Engineer: The target is the daunorubicin/doxorubicin resistance ATP-binding protein DrrA, from Eubacteriales.

Target sequence: MSEIAIHTQKLGKSYDGAVYALHDLSLEIPTGAVFGFLGPNGAGKTTTIKLLSGLLKPTEGSCTVLGIQPEKKPSELHRVCGIVTETARMYGRLTGMENMMFFGQAQGLERRESRQRAEILLKSLDLWDSRDKKLADDSTGMVQRLSLARAMIAKPKLLLLDEPTNGLDRESVLHVNSMILDLARREGVTVFLCTHQLRDAQELCDSFGIVSRGKMLACGDLESLSREVGLSLQVRFRLREGKIPDELQRLDDESWGRDIADEEEMPKLISGLVSSGNEIFEAKLVRPSLEDIYSRFVELRGNGK

Starting minibinder: GLSEQISSVLEMVREYDRTGLIPKNEVLRRLEETMDDTWEYFEQGKLTDANARDYFKLEFYLFRISQ

Structure prediction before any mutation:
Amino acid sequence: MSEIAIHTQKLGKSYDGAVYALHDLSLEIPTGAVFGFLGPNGAGKTTTIKLLSGLLKPTEGSCTVLGIQPEKKPSELHRVCGIVTETARMYGRLTGMENMMFFGQAQGLERRESRQRAEILLKSLDLWDSRDKKLADDSTGMVQRLSLARAMIAKPKLLLLDEPTNGLDRESVLHVNSMILDLARREGVTVFLCTHQLRDAQELCDSFGIVSRGKMLACGDLESLSREVGLSLQVRFRLREGKIPDELQRLDDESWGRDIADEEEMPKLISGLVSSGNEIFEAKLVRPSLEDIYSRFVELRGNGK
Amino acid sequence: GLSEQISSVLEMVREYDRTGLIPKNEVLRRLEETMDDTWEYFEQGKLTDANARDYFKLEFYLFRISQ
């Protein structure tokens, strides 16, 4: 049984007592998992990060993060948790290296350890050559990568990431995502990732929570979410027609397909198609994308009970 | 000193939370000013470890209050 890094029970936050920015959030995230909390801006992502980090007190419910109630012991939590948010300030008067050394000191690291960590992190995020340049002179993408680097300076057990790749060019996104995977897979760091970038989340995360208008509509891995909304594994064939089985549907001029329950159905379908005089140019198994699944949940649950 | 400045702004935050009578923008301005001064102490080689650790309290309140 995996130890749980994040546990929430009916967690909610209302700033005015009438409208809930987050309502009825219950989830458990295993240690070492990369969890994607997916939704548009305003869906409750930032409020959830603030609750998990102790920056907000819950209106209702509770949460425990790494065995700590965040609102009661935020300093203790922040020593073991790295946080990247849109509102985090970076100091443009200082260089990237100076920023890293400052946050190493703030985390209680010995100066040599801070320097060693800073070098590893800055090289991993392609910031080493610019380490002595004032941040005021850095691009937005470089500043965002530095924000991630500083969150990792003290070897956190948990990363809380609010849109960490938003606004970055593709090369920067690849660097950040590679670092996140390395931390999770090689060091066992738990990652809570808030994003609306579904394609990146699909490649990066082990499981997902789909959130809309302050409410989590669904939670699970890709396969379980797909089943819950009735999206199936599909086979698709591009072929020159002979006799087409009735169970296949035409998808376009040259393509035919249907849903299947199990990939073991595919060999029989191929054999049958060939036996019936079809010439197969392409045969593939198609899994629903996270984008497809997300759209279905929002359609089915986003407007109601 | 910096320690006294940090203590002063943290008391201001407690008063803001308790009463709501201090303007939000004034609290934010004092937090930002104190954070900038913490960085200046660091740049000058004068930042103590205790005051460095206080920085997270300042950032915590700035983030919480700024919404």

Analyst: All structures here are computed, so every binding effect is a prediction, not a measurement.

Engineer: Could changing the binder's methionine 35 to histidine, phenylalanine 42 to glycine and phenylalanine 60 to tyrosine weaken the interaction?

Analyst: Yes, predicted binding is far weaker, with no reliable placement on the target. Originally, Phe42 in helix 2 rests against target Glu98, Met101 and Phe102. Glycine removes that ring and may loosen the helix, though the other replacements could share the blame.

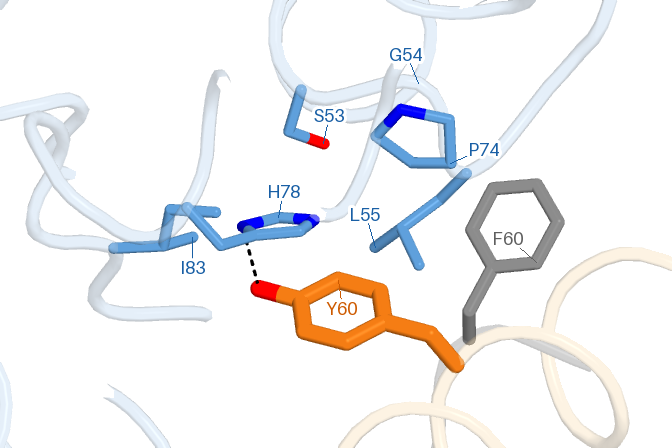
Phenylalanine 60 to tyrosine near target Leu55 and Pro74, with the old side chain gray, the new orange and target residues blue. In every panel, a dashed line is a polar contact in that particular model; some don't hold up in repeat predictions, and the text doesn't count them.

Engineer: Does aspartate 49 to leucine weaken binding?

Analyst: Yes, greatly, according to the prediction. Asp49 in helix 3 hydrogen-bonds to target Gln105, which leucine only grazes. Losing that polar link seems to outweigh new packing elsewhere, against target Arg89 and Leu56.

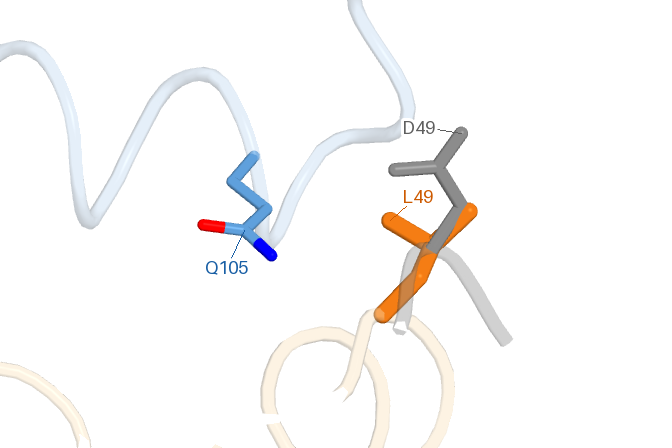
Aspartate 49 to leucine beside target Gln105.

Engineer: Is the mutant with phenylalanine 42 to leucine and arginine 64 to methionine predicted to bind better?

Analyst: No, far worse, and its position is uncertain. Leucine may cover the patch around target Phe102 less fully, but Arg64's contact with target Leu55 could matter too.

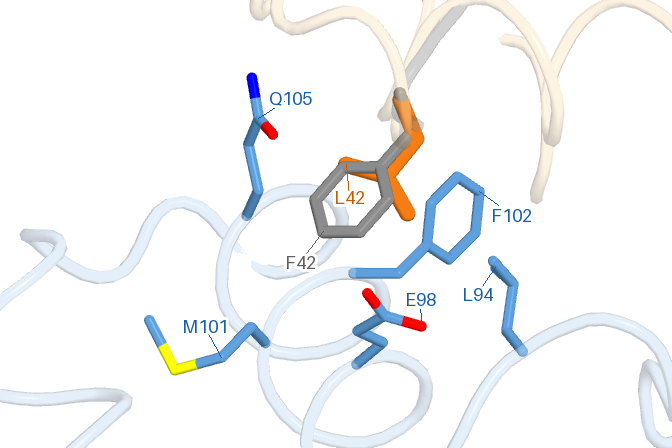
Phenylalanine 42 to leucine, overlaid on the earlier pose, near target Met101 and Phe102.

Engineer: What would you expect threonine 38 to tryptophan to do to binding?

Analyst: Probably weaken it severely. Thr38 sits against target Phe102, and with tryptophan no dependable complex emerges. The large indole presumably lacks room.

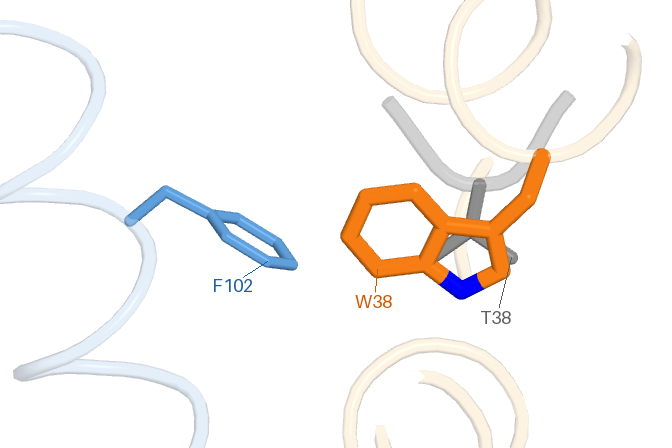
Threonine 38 to tryptophan beside target Phe102.

Engineer: Could leucine 47 to arginine, phenylalanine 60 to serine and leucine 62 to threonine weaken the interaction?

Analyst: Yes, a large loss is predicted, with no clear binding mode. Loop residue Leu47 normally meets target Phe102, Phe60 covers target Gly54, Leu55 and Pro74, and Leu62 lies along target Arg89. Making all three polar plausibly strips away hydrophobic packing.

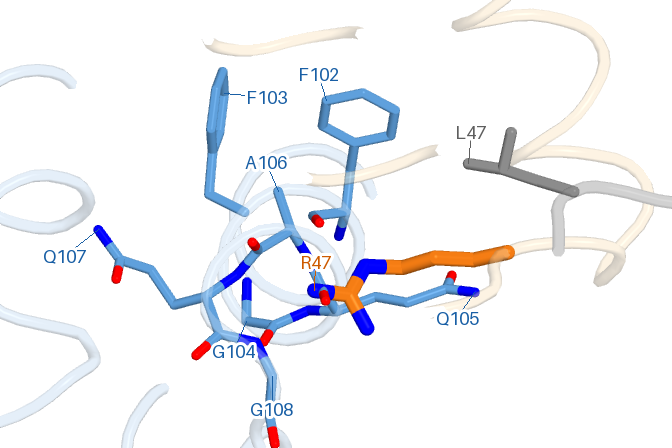
Leucine 47 to arginine, overlaid on the earlier pose, near target Phe102 and Gln105.

Engineer: Do tyrosine 55 to tryptophan and glutamine 67 to arginine weaken binding?

Analyst: Yes, modelled binding drops. Either ring at 55 contacts target Phe102 and Phe103, and either residue at 67 only brushes the target, so the contacts don't explain it.

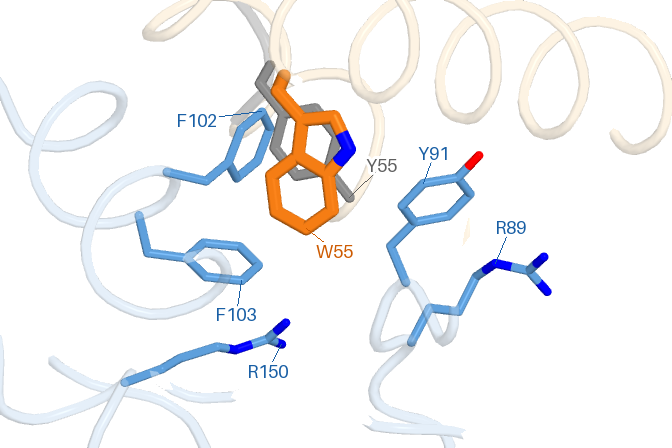
Tyrosine 55 to tryptophan beside target Phe102 and Phe103.

Engineer: Is pairing phenylalanine 42 to leucine with alanine 52 to methionine predicted to improve binding?

Analyst: No, it is predicted worse. Ala52 touches target Gln105, while methionine also reaches target Phe102 and Ala106. Leu42 keeps target Phe102 but trades Glu98 and Met101 for Leu94. Despite some gains elsewhere, binder Leu47 and Asp49 lose their hydrogen bonds to target Gln105, and binder Thr38 loses its packing, which may explain the decline.

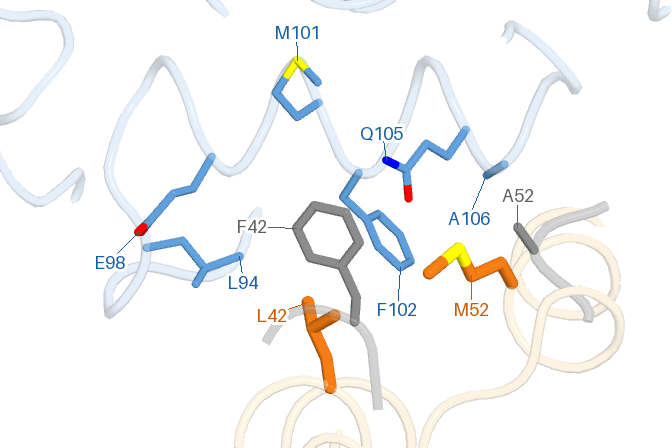
Phenylalanine 42 to leucine and alanine 52 to methionine around target Phe102 and Gln105.

Engineer: What should methionine 35 to tryptophan, threonine 38 to isoleucine and arginine 64 to isoleucine do?

Analyst: I expect much weaker binding. The mutant has no trustworthy bound structure. Extra bulk at 35 and 38 might crowd helix 2 against target Tyr91 and Phe102, but no single cause is isolated.

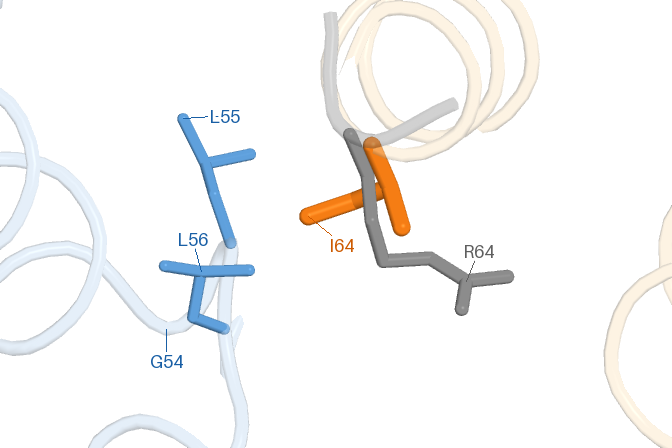
Arginine 64 to isoleucine, overlaid on the earlier pose, near target Leu55 and Leu56.

Engineer: Could glutamate 32 to tyrosine, leucine 47 to glutamate and tyrosine 55 to histidine weaken the interaction?

Analyst: Yes, sharply in the prediction, leaving the placement unresolved. Tyrosine cannot keep Glu32's salt bridge to target Arg89, and the more polar residues at 47 and 55 may suit target Phe102 poorly.

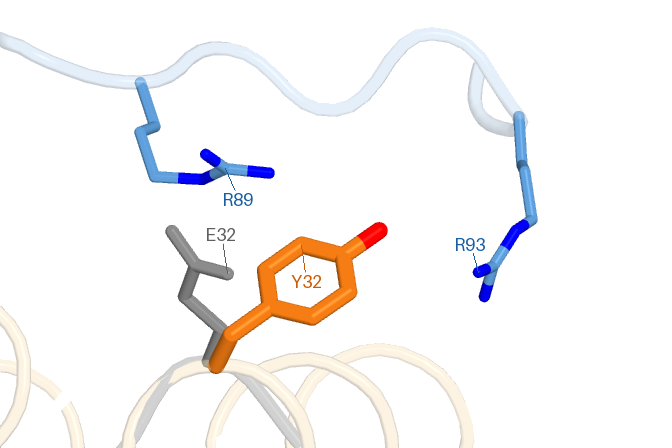
Glutamate 32 to tyrosine, overlaid on the earlier pose, near target Arg89 and Arg93.

Engineer: Does phenylalanine 63 to glutamine, still on the starting design, weaken binding?

Analyst: No, it strengthens predicted binding, and this mutant becomes the incumbent. Phe63 in helix 3 contacts target Lys50, Leu55, Thr85 and Thr87; glutamine keeps only Leu55. That largely polar neighborhood may prefer an amide to a bulky ring, though the contacts alone don't show why.

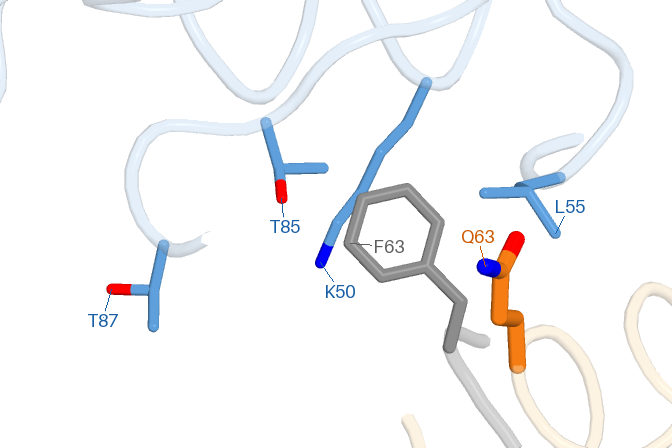
Phenylalanine 63 to glutamine among target Lys50, Leu55, Thr85 and Thr87.

Engineer: Is adding glutamate 59 to arginine predicted to give a better binder?

Analyst: No, a comparable one, so the incumbent stays. A salt bridge to target Arg150 gives way to neighboring positive charges, and binder Glu40 loses its bridge to target Arg93. These pairs may contribute little overall.

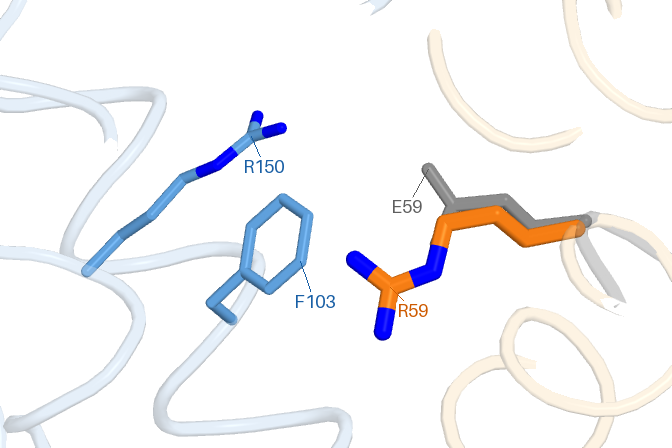
Glutamate 59 to arginine near target Phe103 and Arg150.

Engineer: What do you expect from leucine 28 to methionine, glutamate 40 to lysine and glutamine 67 to aspartate?

Analyst: Weaker predicted binding. Position 28 makes no lasting contact either way, and Lys40 forfeits the bridge to target Arg93. In the incumbent, Gln67 lies against target Leu55 and Leu56 and hydrogen-bonds to the Leu55 backbone. Aspartate exchanges all that for a salt bridge to target Lys50, possibly a poor trade.

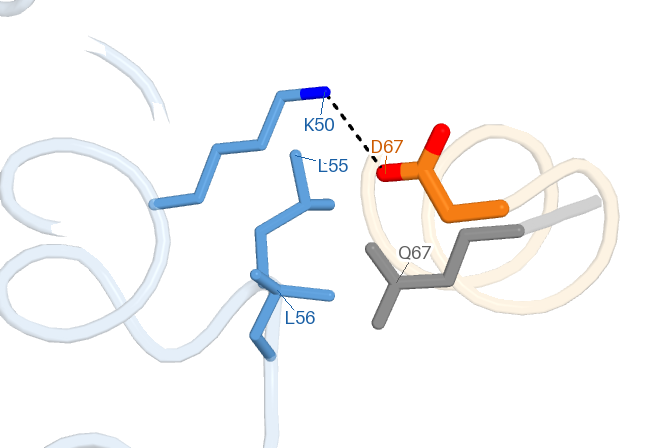
Glutamine 67 to aspartate near target Lys50, Leu55 and Leu56.

Engineer: Could threonine 38 to leucine and leucine 47 to asparagine weaken the interaction?

Analyst: Yes, the computed loss is large. Position 38 still touches target Phe102, but Asn47 loses both that packing and the backbone hydrogen bond to target Gln105. That points toward the loop, although bulk at 38 remains a suspect.

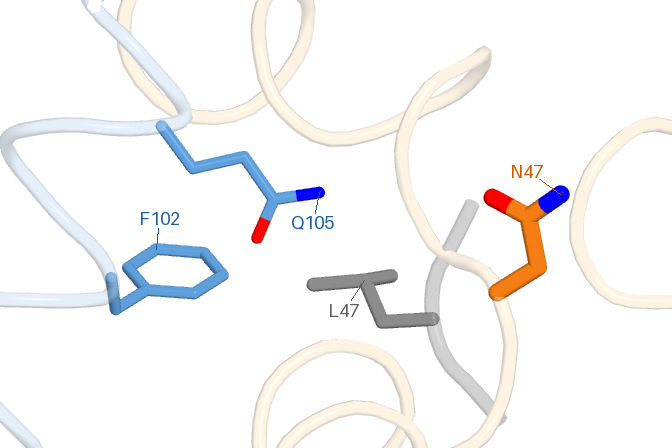
Leucine 47 to asparagine beside target Phe102 and Gln105.

Engineer: Do tryptophan 39 to phenylalanine and phenylalanine 56 to proline weaken binding?

Analyst: No, predicted binding is far stronger, and both join the incumbent. Phe39 keeps target Tyr91 and Leu94 and adds Phe102. Pro56 keeps target Ala106 but gives up Phe103 and Gln107. Binder Glu43 gains a salt bridge to target Arg93, and binder Arg53 reaches target Gly108. Proline usually strains a helix, but these smaller residues may together let the helices seat better.

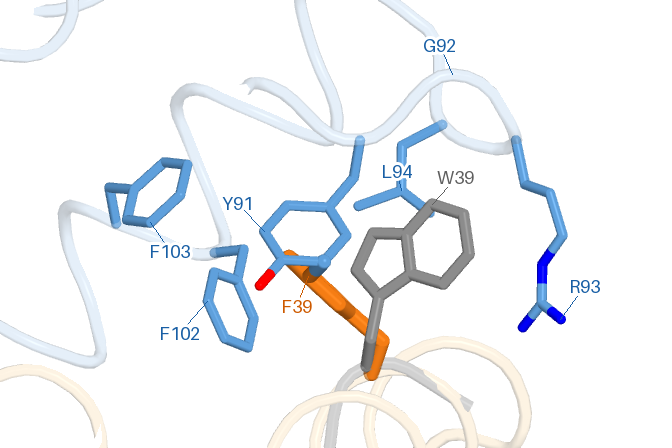
Tryptophan 39 to phenylalanine among target Tyr91, Leu94 and Phe102.

Engineer: Is the mutant with phenylalanine 39 to valine, glutamate 43 to alanine and asparagine 51 to aspartate predicted to bind better?

Analyst: Yes, it is predicted better, and all three are kept. Valine holds the same partners as Phe39. Ala43 loses the bridge to target Arg93 and most contact with target Leu94, while position 51 has no stable contact before or after. Binder Asp36 gains a backbone hydrogen bond with target Arg93, and binder Leu47 now also presses against target Gln105. Trimming helix 2 may allow a closer fit.

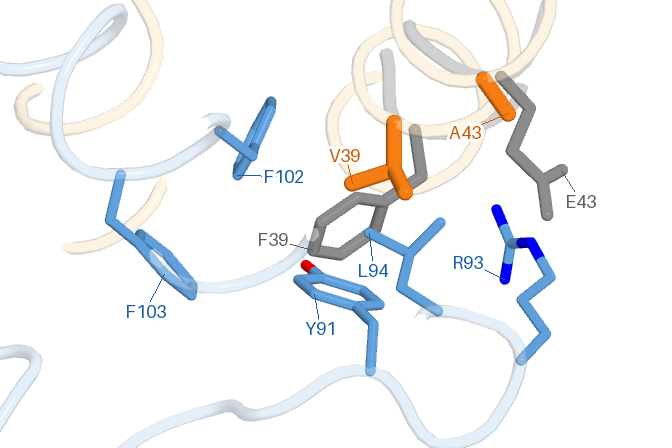
Phenylalanine 39 to valine and glutamate 43 to alanine near target Tyr91, Arg93 and Leu94.

Engineer: Which design is best overall?

Analyst: The one carrying Val39, Ala43, Asp51, Pro56 and Gln63. It is predicted to bind far better than the start, with a confidently modelled interface.

Its sequence: GLSEQISSVLEMVREYDRTGLIPKNEVLRRLEETMDDTVEYFAQGKLTDADARDYPKLEFYLQRISQ

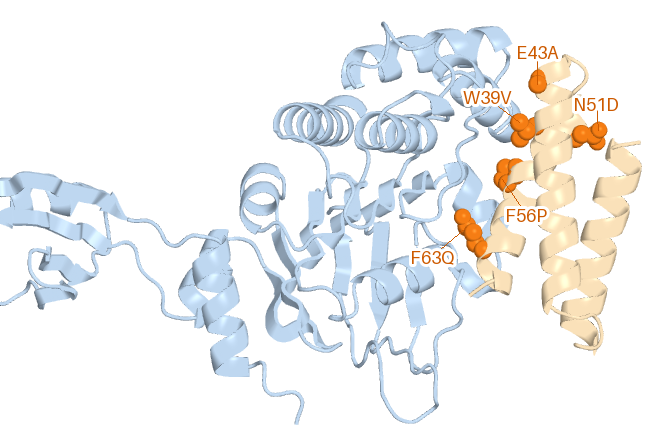
The final complex, with the target pale blue, the binder pale orange and side chains that differ from the start as orange spheres.

Engineer: What does this target want from a binder?

Analyst: The predictions favor snug packing around target Phe102, supplied by a small Thr38, a compact hydrophobic residue at 39, aromatic Phe42 and Tyr55, and Leu47. They also favor hydrogen bonds to target Gln105 from binder Asp49 and the Leu47 backbone. Around target Leu55, the best design uses aromatic Phe60 and neutral glutamines at 63 and 67, while its small Pro56 meets target Ala106. Its Glu32, Glu40 and Glu59 pair with target arginines, though the latter two bridges look dispensable.

The predictions disfavor tryptophan at binder position 38 and leucine at 49. Polar residues at 47 and smaller ones at 42 also look costly, although that evidence comes only from combined replacements.